A phenylalanine sits on a loop between helices of the DUF370 domain-containing protein from Mitsuokella, in a site that mixes oily side chains with charged ones. That protein is our target, and the binder is a nanobody. Every structure and outcome here comes from a computer model, so each is plausible but untested by experiment.

Target sequence: MFLHLGNDVSVRTRDIIAIYDYVGFFVKENQDNMRYFARCKAEGKVWRTTASMDLVKSIVITADRVYLSGISTMTLKDRTRAIYDMDIGVSNDKK

Starting nanobody: EVQLVESGGGVVQPGGSLRLSCVASRITSNLYLMAWYRQTPGNQRDWLATIYKYFPPDYADSVKGRFTVSRDNAKNTVYLQMNSLRPEDTALYYCRDKQRDYWGQGTLVTVSS

The predicted pose of the binder on its target:
């Protein structure tokens, strides 16, 4: 199960920890998210799918890295919910 | 209503330096997500740099290593230090509050020999 983030980049939906609005992420004071993002940036694990940072609308947190997407958080969350709803009868007991 | 006023533009020789200021007024909170852009006649505004609350700034490749963005929250001001200026840096420079989506009026920088 994959969620498309733009520029031919996709992530497994089960690997997604959170999806944040870009402005909200960088303005709100969430220290755990800030430490994780800073670590990922220092380790080269921030993957930007847009041509520039100015076009980023959402931040997708996974266990392995952070993705910066030009697709809105509303759109990504709606797509993730639709993917999960299609799977729920088959994969409801996934870990 | 937020108002952003840029200043510090002017005429400078190639290789020179300028520091631009963006002063925010009518703000009740800190300047946590601010960006600089520039525009030449007949073209779109180009993104240059973004300054964050807790993270290192981001820069466009065209200015990385030459431009530095900084903030003084006590003065409600964001700065753009521009070094090693080139004629292609000639433009109208804007700051933007990306949290509130407001733009300044711009300050003109001319780099000419």

Residues are numbered sequentially along each chain, not by an antibody scheme. All mutations are in the binder, and each mutant is compared with its parent, the best design so far.

What happens when Ser29 in CDR1 changes to Asp?

Prediction: The calculation favors it, and this mutant becomes the parent. Neither side chain makes steady contact with the target, so any effect is probably indirect. The target's Glu29 loses a salt bridge to binder Lys53 and meets binder Tyr32 instead.

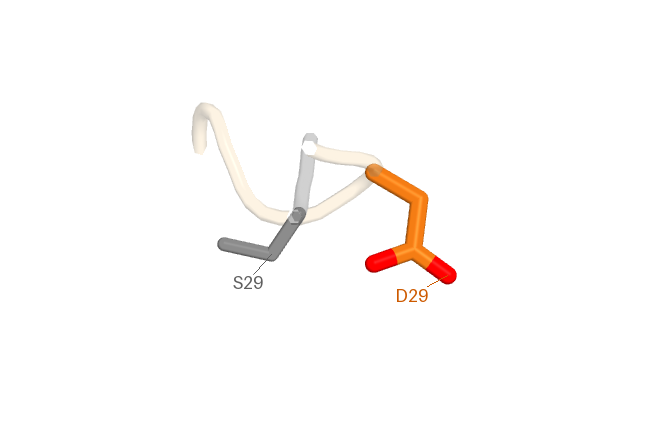
Ser29 to Asp, with the old side chain gray and the new one orange; target residues, blue in other close-ups, are too distant to appear. Dashes in these pictures mark polar contacts in a single prediction; only those that persist from model to model count as bonds in the text.

What about Tyr52 to Arg together with Gln99 to Leu?

Prediction: The pair is strongly disfavored, and the model cannot place the binder reliably. In the parent, Tyr52 hydrogen-bonds to target Tyr22 and rests against it and Phe26, while Gln99 touches target Val23 and Val27. A charge among those rings may be costly, but neither mutation is tested alone.

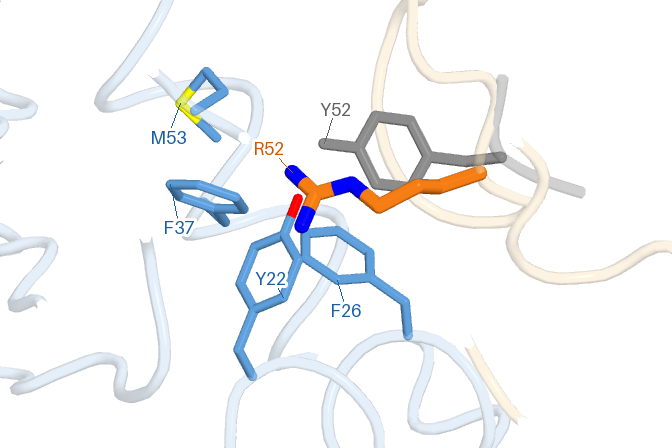
Tyr52 to Arg, overlaid on the parent's pose, with target Tyr22, Phe26, Phe37 and Met53.

How do Pro56 to Thr and Lys98 to Leu fare?

Prediction: They are heavily disfavored, with no dependable binding position. The parent's Pro56 has no steady target contact, but its Lys98, in CDR3, forms a salt bridge with target Asp54 that uncharged leucine cannot make.

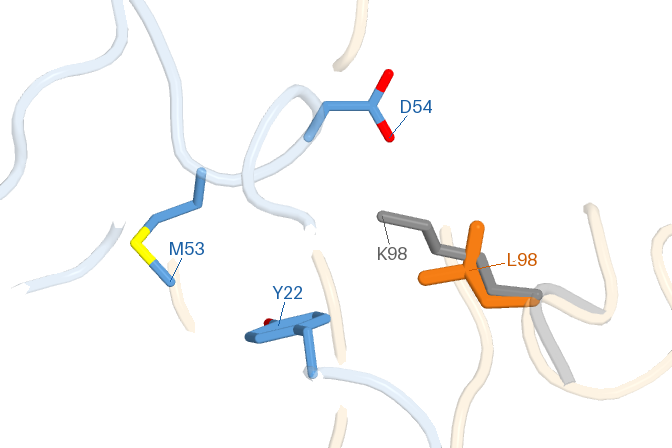
Lys98 to Leu, overlaid on the parent's pose, with target Tyr22, Met53 and Asp54.

What comes of combining Leu33 to Phe, Tyr54 to Phe, Pro56 to Leu and Asp58 to Pro?

Prediction: The calculation strongly disfavors the set and leaves its placement uncertain. The binder gives up the Tyr54 hydroxyl, a likely source of its hydrogen bond to target Glu29, and the Asp58 charge that pairs with target Lys41. Position 33 also grows beside target Val23. Any of these could contribute.

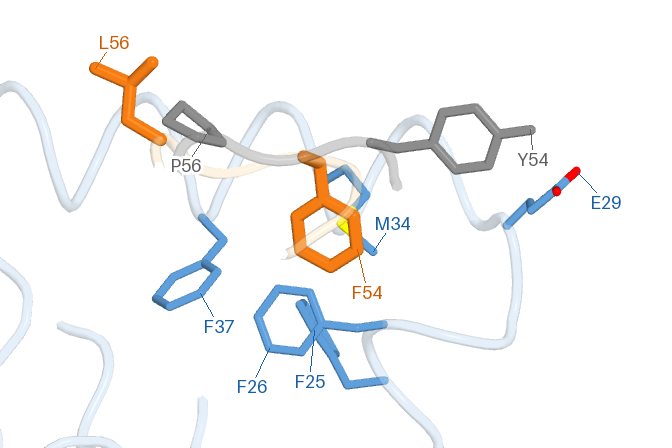
Tyr54 to Phe and Pro56 to Leu, overlaid on the parent's pose, near target Phe26, Glu29, Met34 and Phe37.

And Leu33 to Gly with Lys98 to Pro?

Prediction: This mutant is disfavored by a wide margin, and no convincing complex emerges. Glycine removes the side chain touching target Val23, and proline removes the charge facing target Asp54. Both could also reshape their loops.

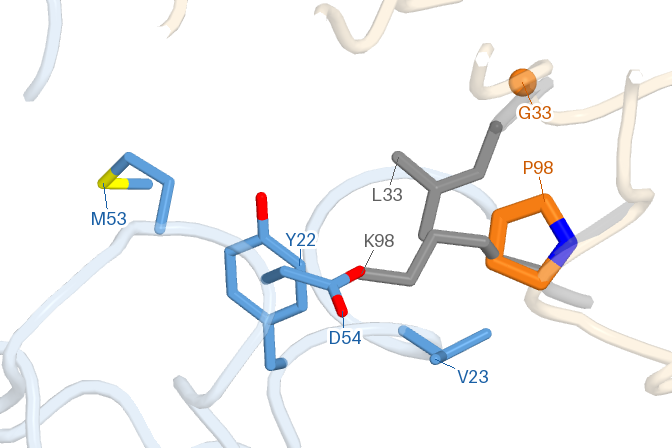
Lys98 to Pro and Leu33 to Gly, overlaid on the parent's pose, with target Tyr22, Val23, Met53 and Asp54.

What do Tyr32 to Asp, Leu33 to Phe, Tyr52 to Val and Gln99 to Asp do together?

Prediction: They are strongly disfavored, and the binder's position is unresolved. The original residues collectively cover target Tyr22, Val23, Phe26, Val27 and Glu29. Adding acids beside oily residues and a glutamate is a plausible mismatch, though the effects cannot be separated.

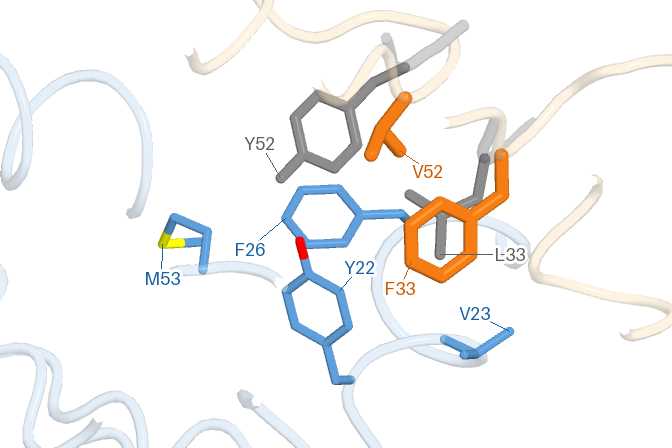
Tyr52 to Val and Leu33 to Phe, overlaid on the parent's pose, with target Tyr22, Val23, Phe26 and Met53.

What does Lys98 to Leu do alone?

Prediction: The calculation strongly disfavors it and finds no reliable fit. This suggests that the parent depends on the salt bridge to target Asp54.

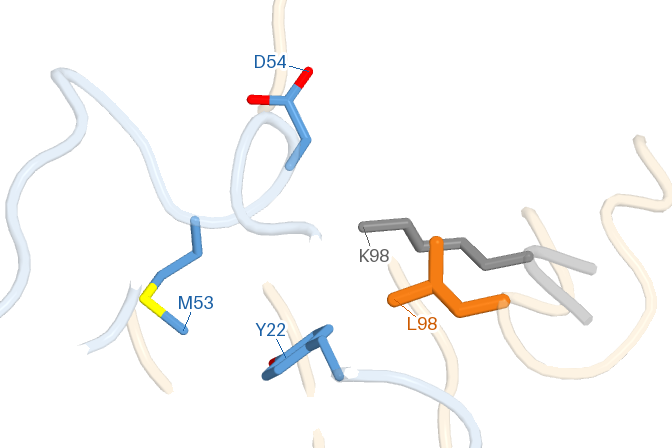
Lys98 to Leu, with target Tyr22, Met53 and Asp54.

How does the binder respond to Met34 to Ala?

Prediction: The mutation is disfavored. Neither residue steadily touches the target, yet binder Tyr32 loses its hold on target Val27 and Glu29, while binder Leu33 picks up Val27. The methionine may support the shape of CDR1 from within.

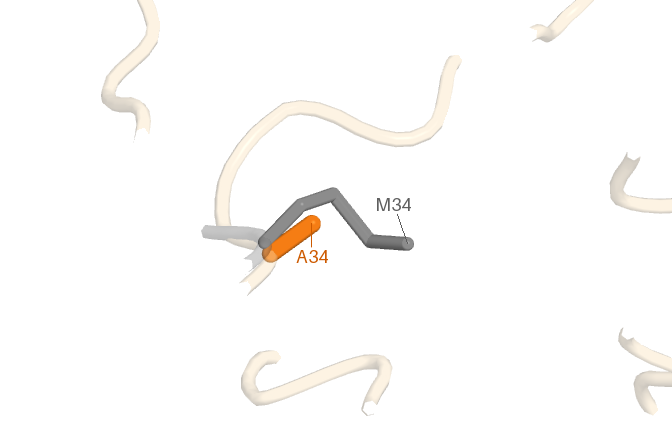
Binder Met34 to Ala, with no target residue close enough to draw.

What if Phe55 to Ala accompanies Lys98 to Leu?

Prediction: The combination is favored, and both mutations pass into the new parent. Ala55 gives up target Phe26 but still meets Phe37, Ala38 and Lys41. Leu98 loses the salt bridge and only grazes target Val23, which binder Leu33 releases. Meanwhile, binder Tyr32 leaves target Glu29 for Phe26, Lys28 and Met34.

Since Leu98 alone is strongly disfavored, Ala55 makes the difference in this pairing. Removing the ring probably lets the binder settle into an arrangement that no longer needs that salt bridge.

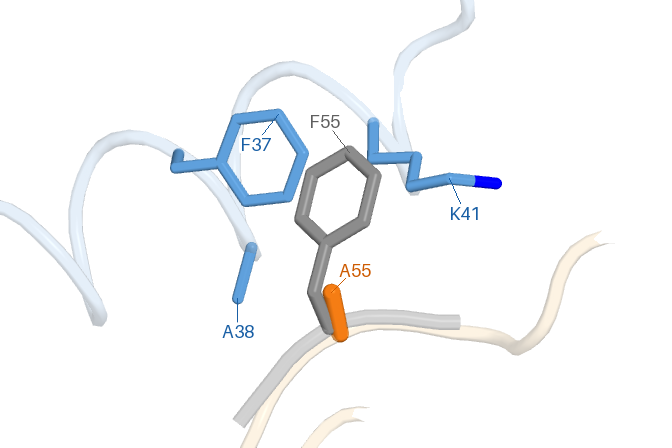
Phe55 to Ala, with the old binder overlaid on the new pose, beside target Phe37, Ala38 and Lys41.

Does Pro56 to Thr matter by itself?

Prediction: The calculation has no real preference, so the parent stays. Both residues hydrogen-bond to target Lys41 through the backbone. Threonine adds another hydrogen bond to it, perhaps offset by lost packing against target Lys41 and Ala42.

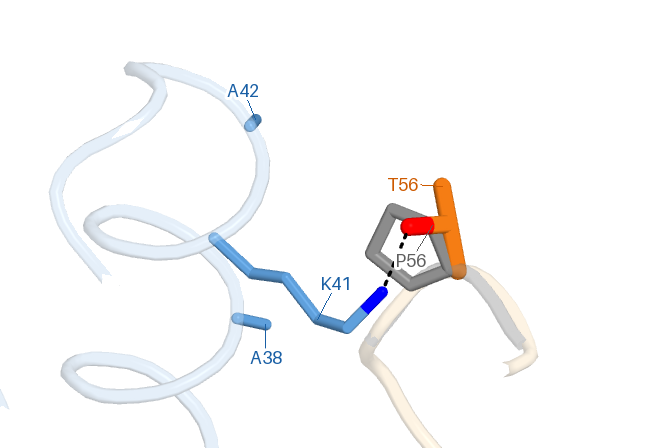
Pro56 to Thr, with target Ala38, Lys41 and Ala42.

How about Tyr32 to Trp plus Ala55 to Glu?

Prediction: The mutant is sharply disfavored and cannot be positioned with confidence. Glutamate brings bulk and charge to where alanine meets target Phe37, Ala38 and Lys41. Tryptophan may also fit poorly in the tyrosine's place among target Phe26, Val27, Lys28 and Met34.

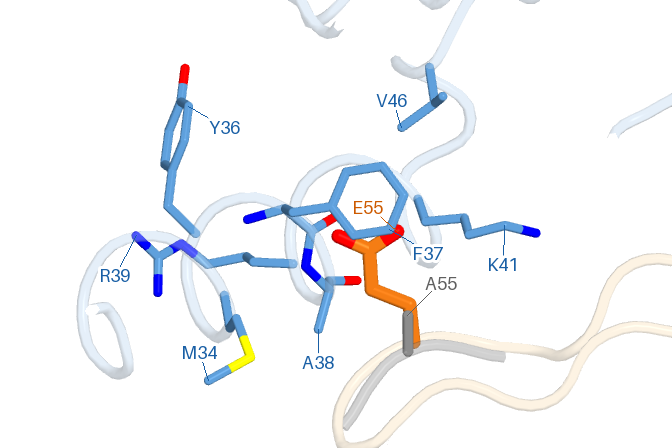
Ala55 to Glu, overlaid on the parent's pose, near target Met34, Phe37, Ala38 and Lys41.

What follows from Thr28 to Ile, Asn30 to Arg, Lys53 to Leu and Pro56 to Thr?

Prediction: The calculation favors this set, and all four carry forward. Thr56 again trades packing for a hydrogen bond to target Lys41, while the other positions have no steady target contact before or after. Thr56 alone is neutral, so the gain probably involves the others, but the contacts do not explain it.

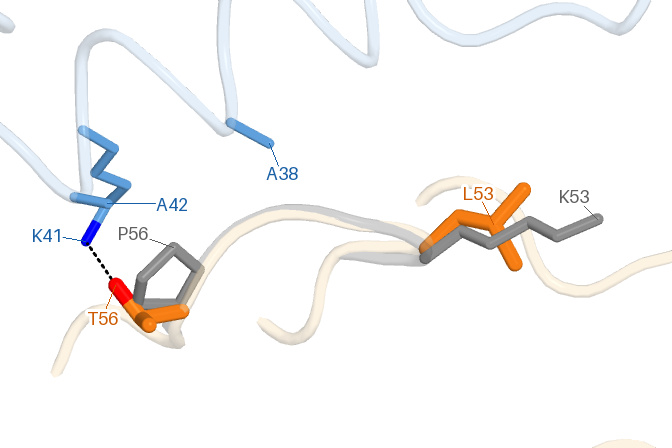
Pro56 to Thr and Lys53 to Leu, with target Ala38, Lys41 and Ala42.

What is the effect of Ala55 to Ile?

Prediction: It is strongly disfavored. Isoleucine keeps target Phe37 and Ala38 and also reaches Phe26 and Met34. However, binder Tyr52 loses target Phe37, and binder Tyr54 loses its hydrogen bonds to target Gln31 and Arg35. As with phenylalanine, bulk here seems to keep neighbors from seating well.

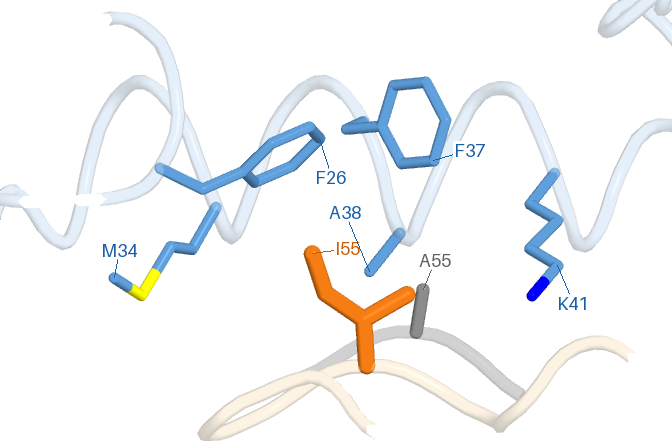
Ala55 to Ile, with target Phe26, Met34, Phe37, Ala38 and Lys41.

Where do Tyr52 to Phe and Asp58 to Asn lead?

Prediction: The calculation heavily disfavors them, giving no trustworthy complex. Phenylalanine retains the ring that lies against target Phe26 and Phe37, whereas asparagine cannot keep the salt bridge to target Lys41. Lost charge is a reasonable suspect, although the missing hydroxyl may matter too.

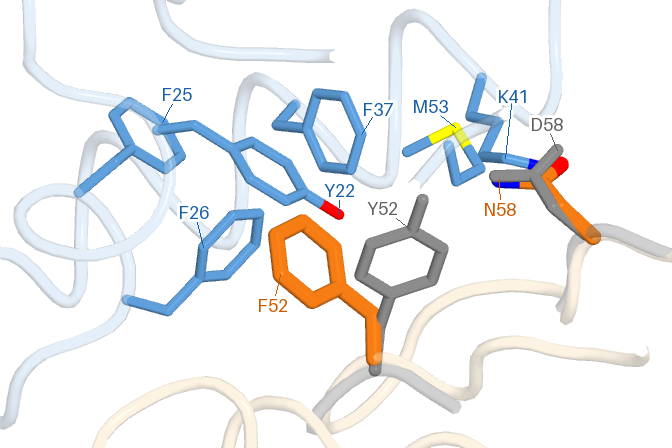
Tyr52 to Phe and Asp58 to Asn, overlaid on the parent's pose, near target Tyr22, Phe26, Phe37, Lys41 and Met53.

What about Gln99 to Trp?

Prediction: Tryptophan is strongly disfavored. Glutamine touches target Val27, but the larger ring meets Tyr22, Phe26, Met34, Phe37 and Met53, with the binder docked differently. It may compete for the patch that CDR1 and CDR2 otherwise occupy.

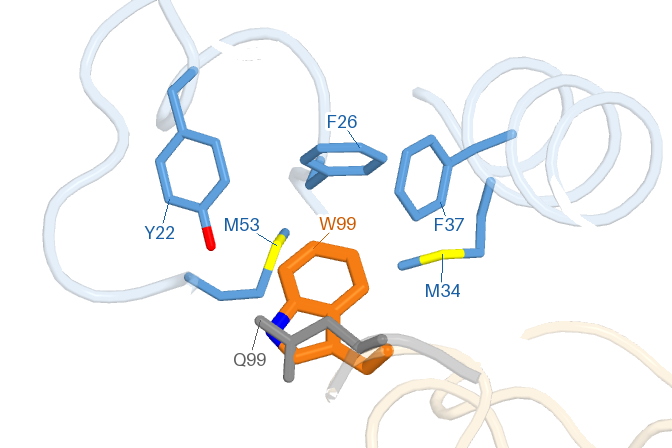
Gln99 to Trp, with the old binder overlaid on the new pose, among target Tyr22, Phe26, Met34, Phe37 and Met53.

And Gln99 to Asn?

Prediction: It is neither favored nor disfavored, and the parent keeps glutamine. The shorter amide exchanges contact with target Val27 for hydrogen bonds to the backbone of Val23 and Phe26, apparently an even trade.

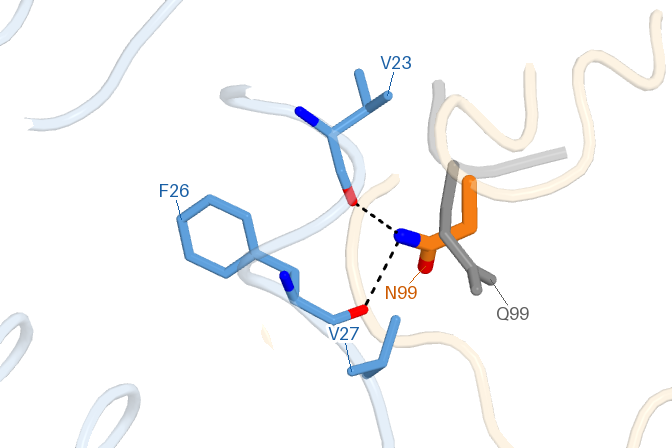
Gln99 to Asn, with target Val23, Phe26 and Val27.

How does Tyr32 to Arg compare?

Prediction: The calculation disfavors it. Arginine hydrogen-bonds to the backbone of target Lys28 and Glu29 and still touches target Met34, now joined by binder Leu53. Those gains seem not to repay the loss of the ring's packing against target Phe26, Val27 and Lys28.

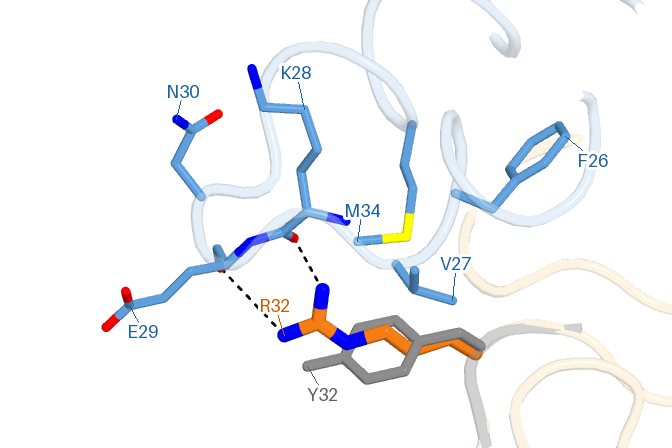
Tyr32 to Arg, near target Phe26, Val27, Lys28, Glu29 and Met34.

What happens with Leu98 to Trp and Gln99 to Met?

Prediction: The pair is disfavored by a large margin. Where leucine only brushes target Val23, tryptophan lies against Tyr22, Val23 and Asp54, and methionine keeps the contact with target Val27. Crowding the charged Asp54 might be costly, but the contacts give no clear explanation.

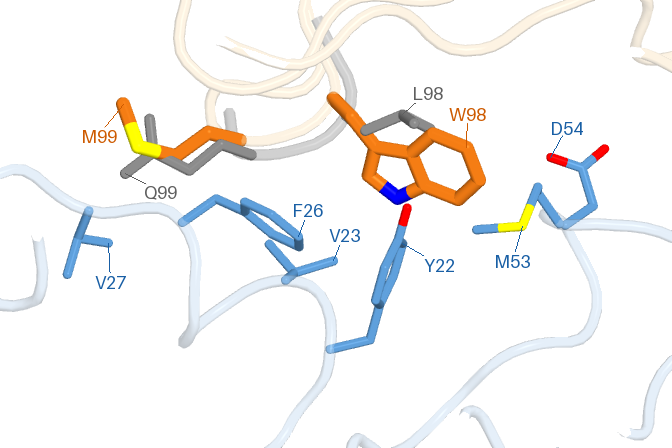
Leu98 to Trp and Gln99 to Met, near target Tyr22, Val23, Val27 and Asp54.

The best design overall, strongly favored over the start and with a confidently predicted interface, carries Thr28 to Ile, Ser29 to Asp, Asn30 to Arg, Lys53 to Leu, Phe55 to Ala, Pro56 to Thr and Lys98 to Leu.

Final nanobody: EVQLVESGGGVVQPGGSLRLSCVASRIIDRLYLMAWYRQTPGNQRDWLATIYLYATPDYADSVKGRFTVSRDNAKNTVYLQMNSLRPEDTALYYCRDLQRDYWGQGTLVTVSS

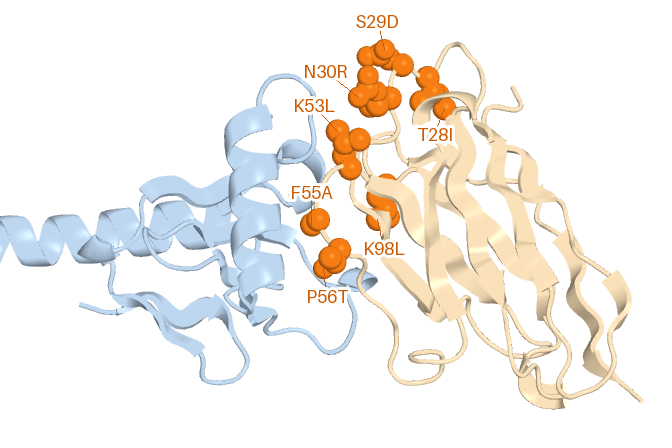
The final complex, with the target pale blue, the binder pale orange and the side chains that differ from the start as orange spheres.

Against this target, the predictions favor a binder that surrounds the target's Phe26 with aromatic and oily side chains, here Tyr32, Leu33 and Tyr52. Polar partners complete the interface: binder Tyr54 hydrogen-bonds to target Gln31 and Arg35, and target Lys41 is held by the binder's acidic Asp58 and its backbone at positions 56 and 57. The framework takes part too, with Tyr37 hydrogen-bonding to target Asp54 and Trp47 covering target Ser52, Met53 and Asp54, though neither is tested by mutation.

The predictions also favor a small residue at binder position 55 and a modest amide, Gln or Asn, at 99. Position 98 depends on context: lysine is preferred with Phe55, while leucine is accepted with Ala55. They argue against restoring bulk at 55, swapping the ring at 32 for a charge, trimming the binder's Met34, or putting tryptophan at 99 or, alongside Met99, at 98. On this surface, a side chain that touches more of the target can still make a worse predicted fit.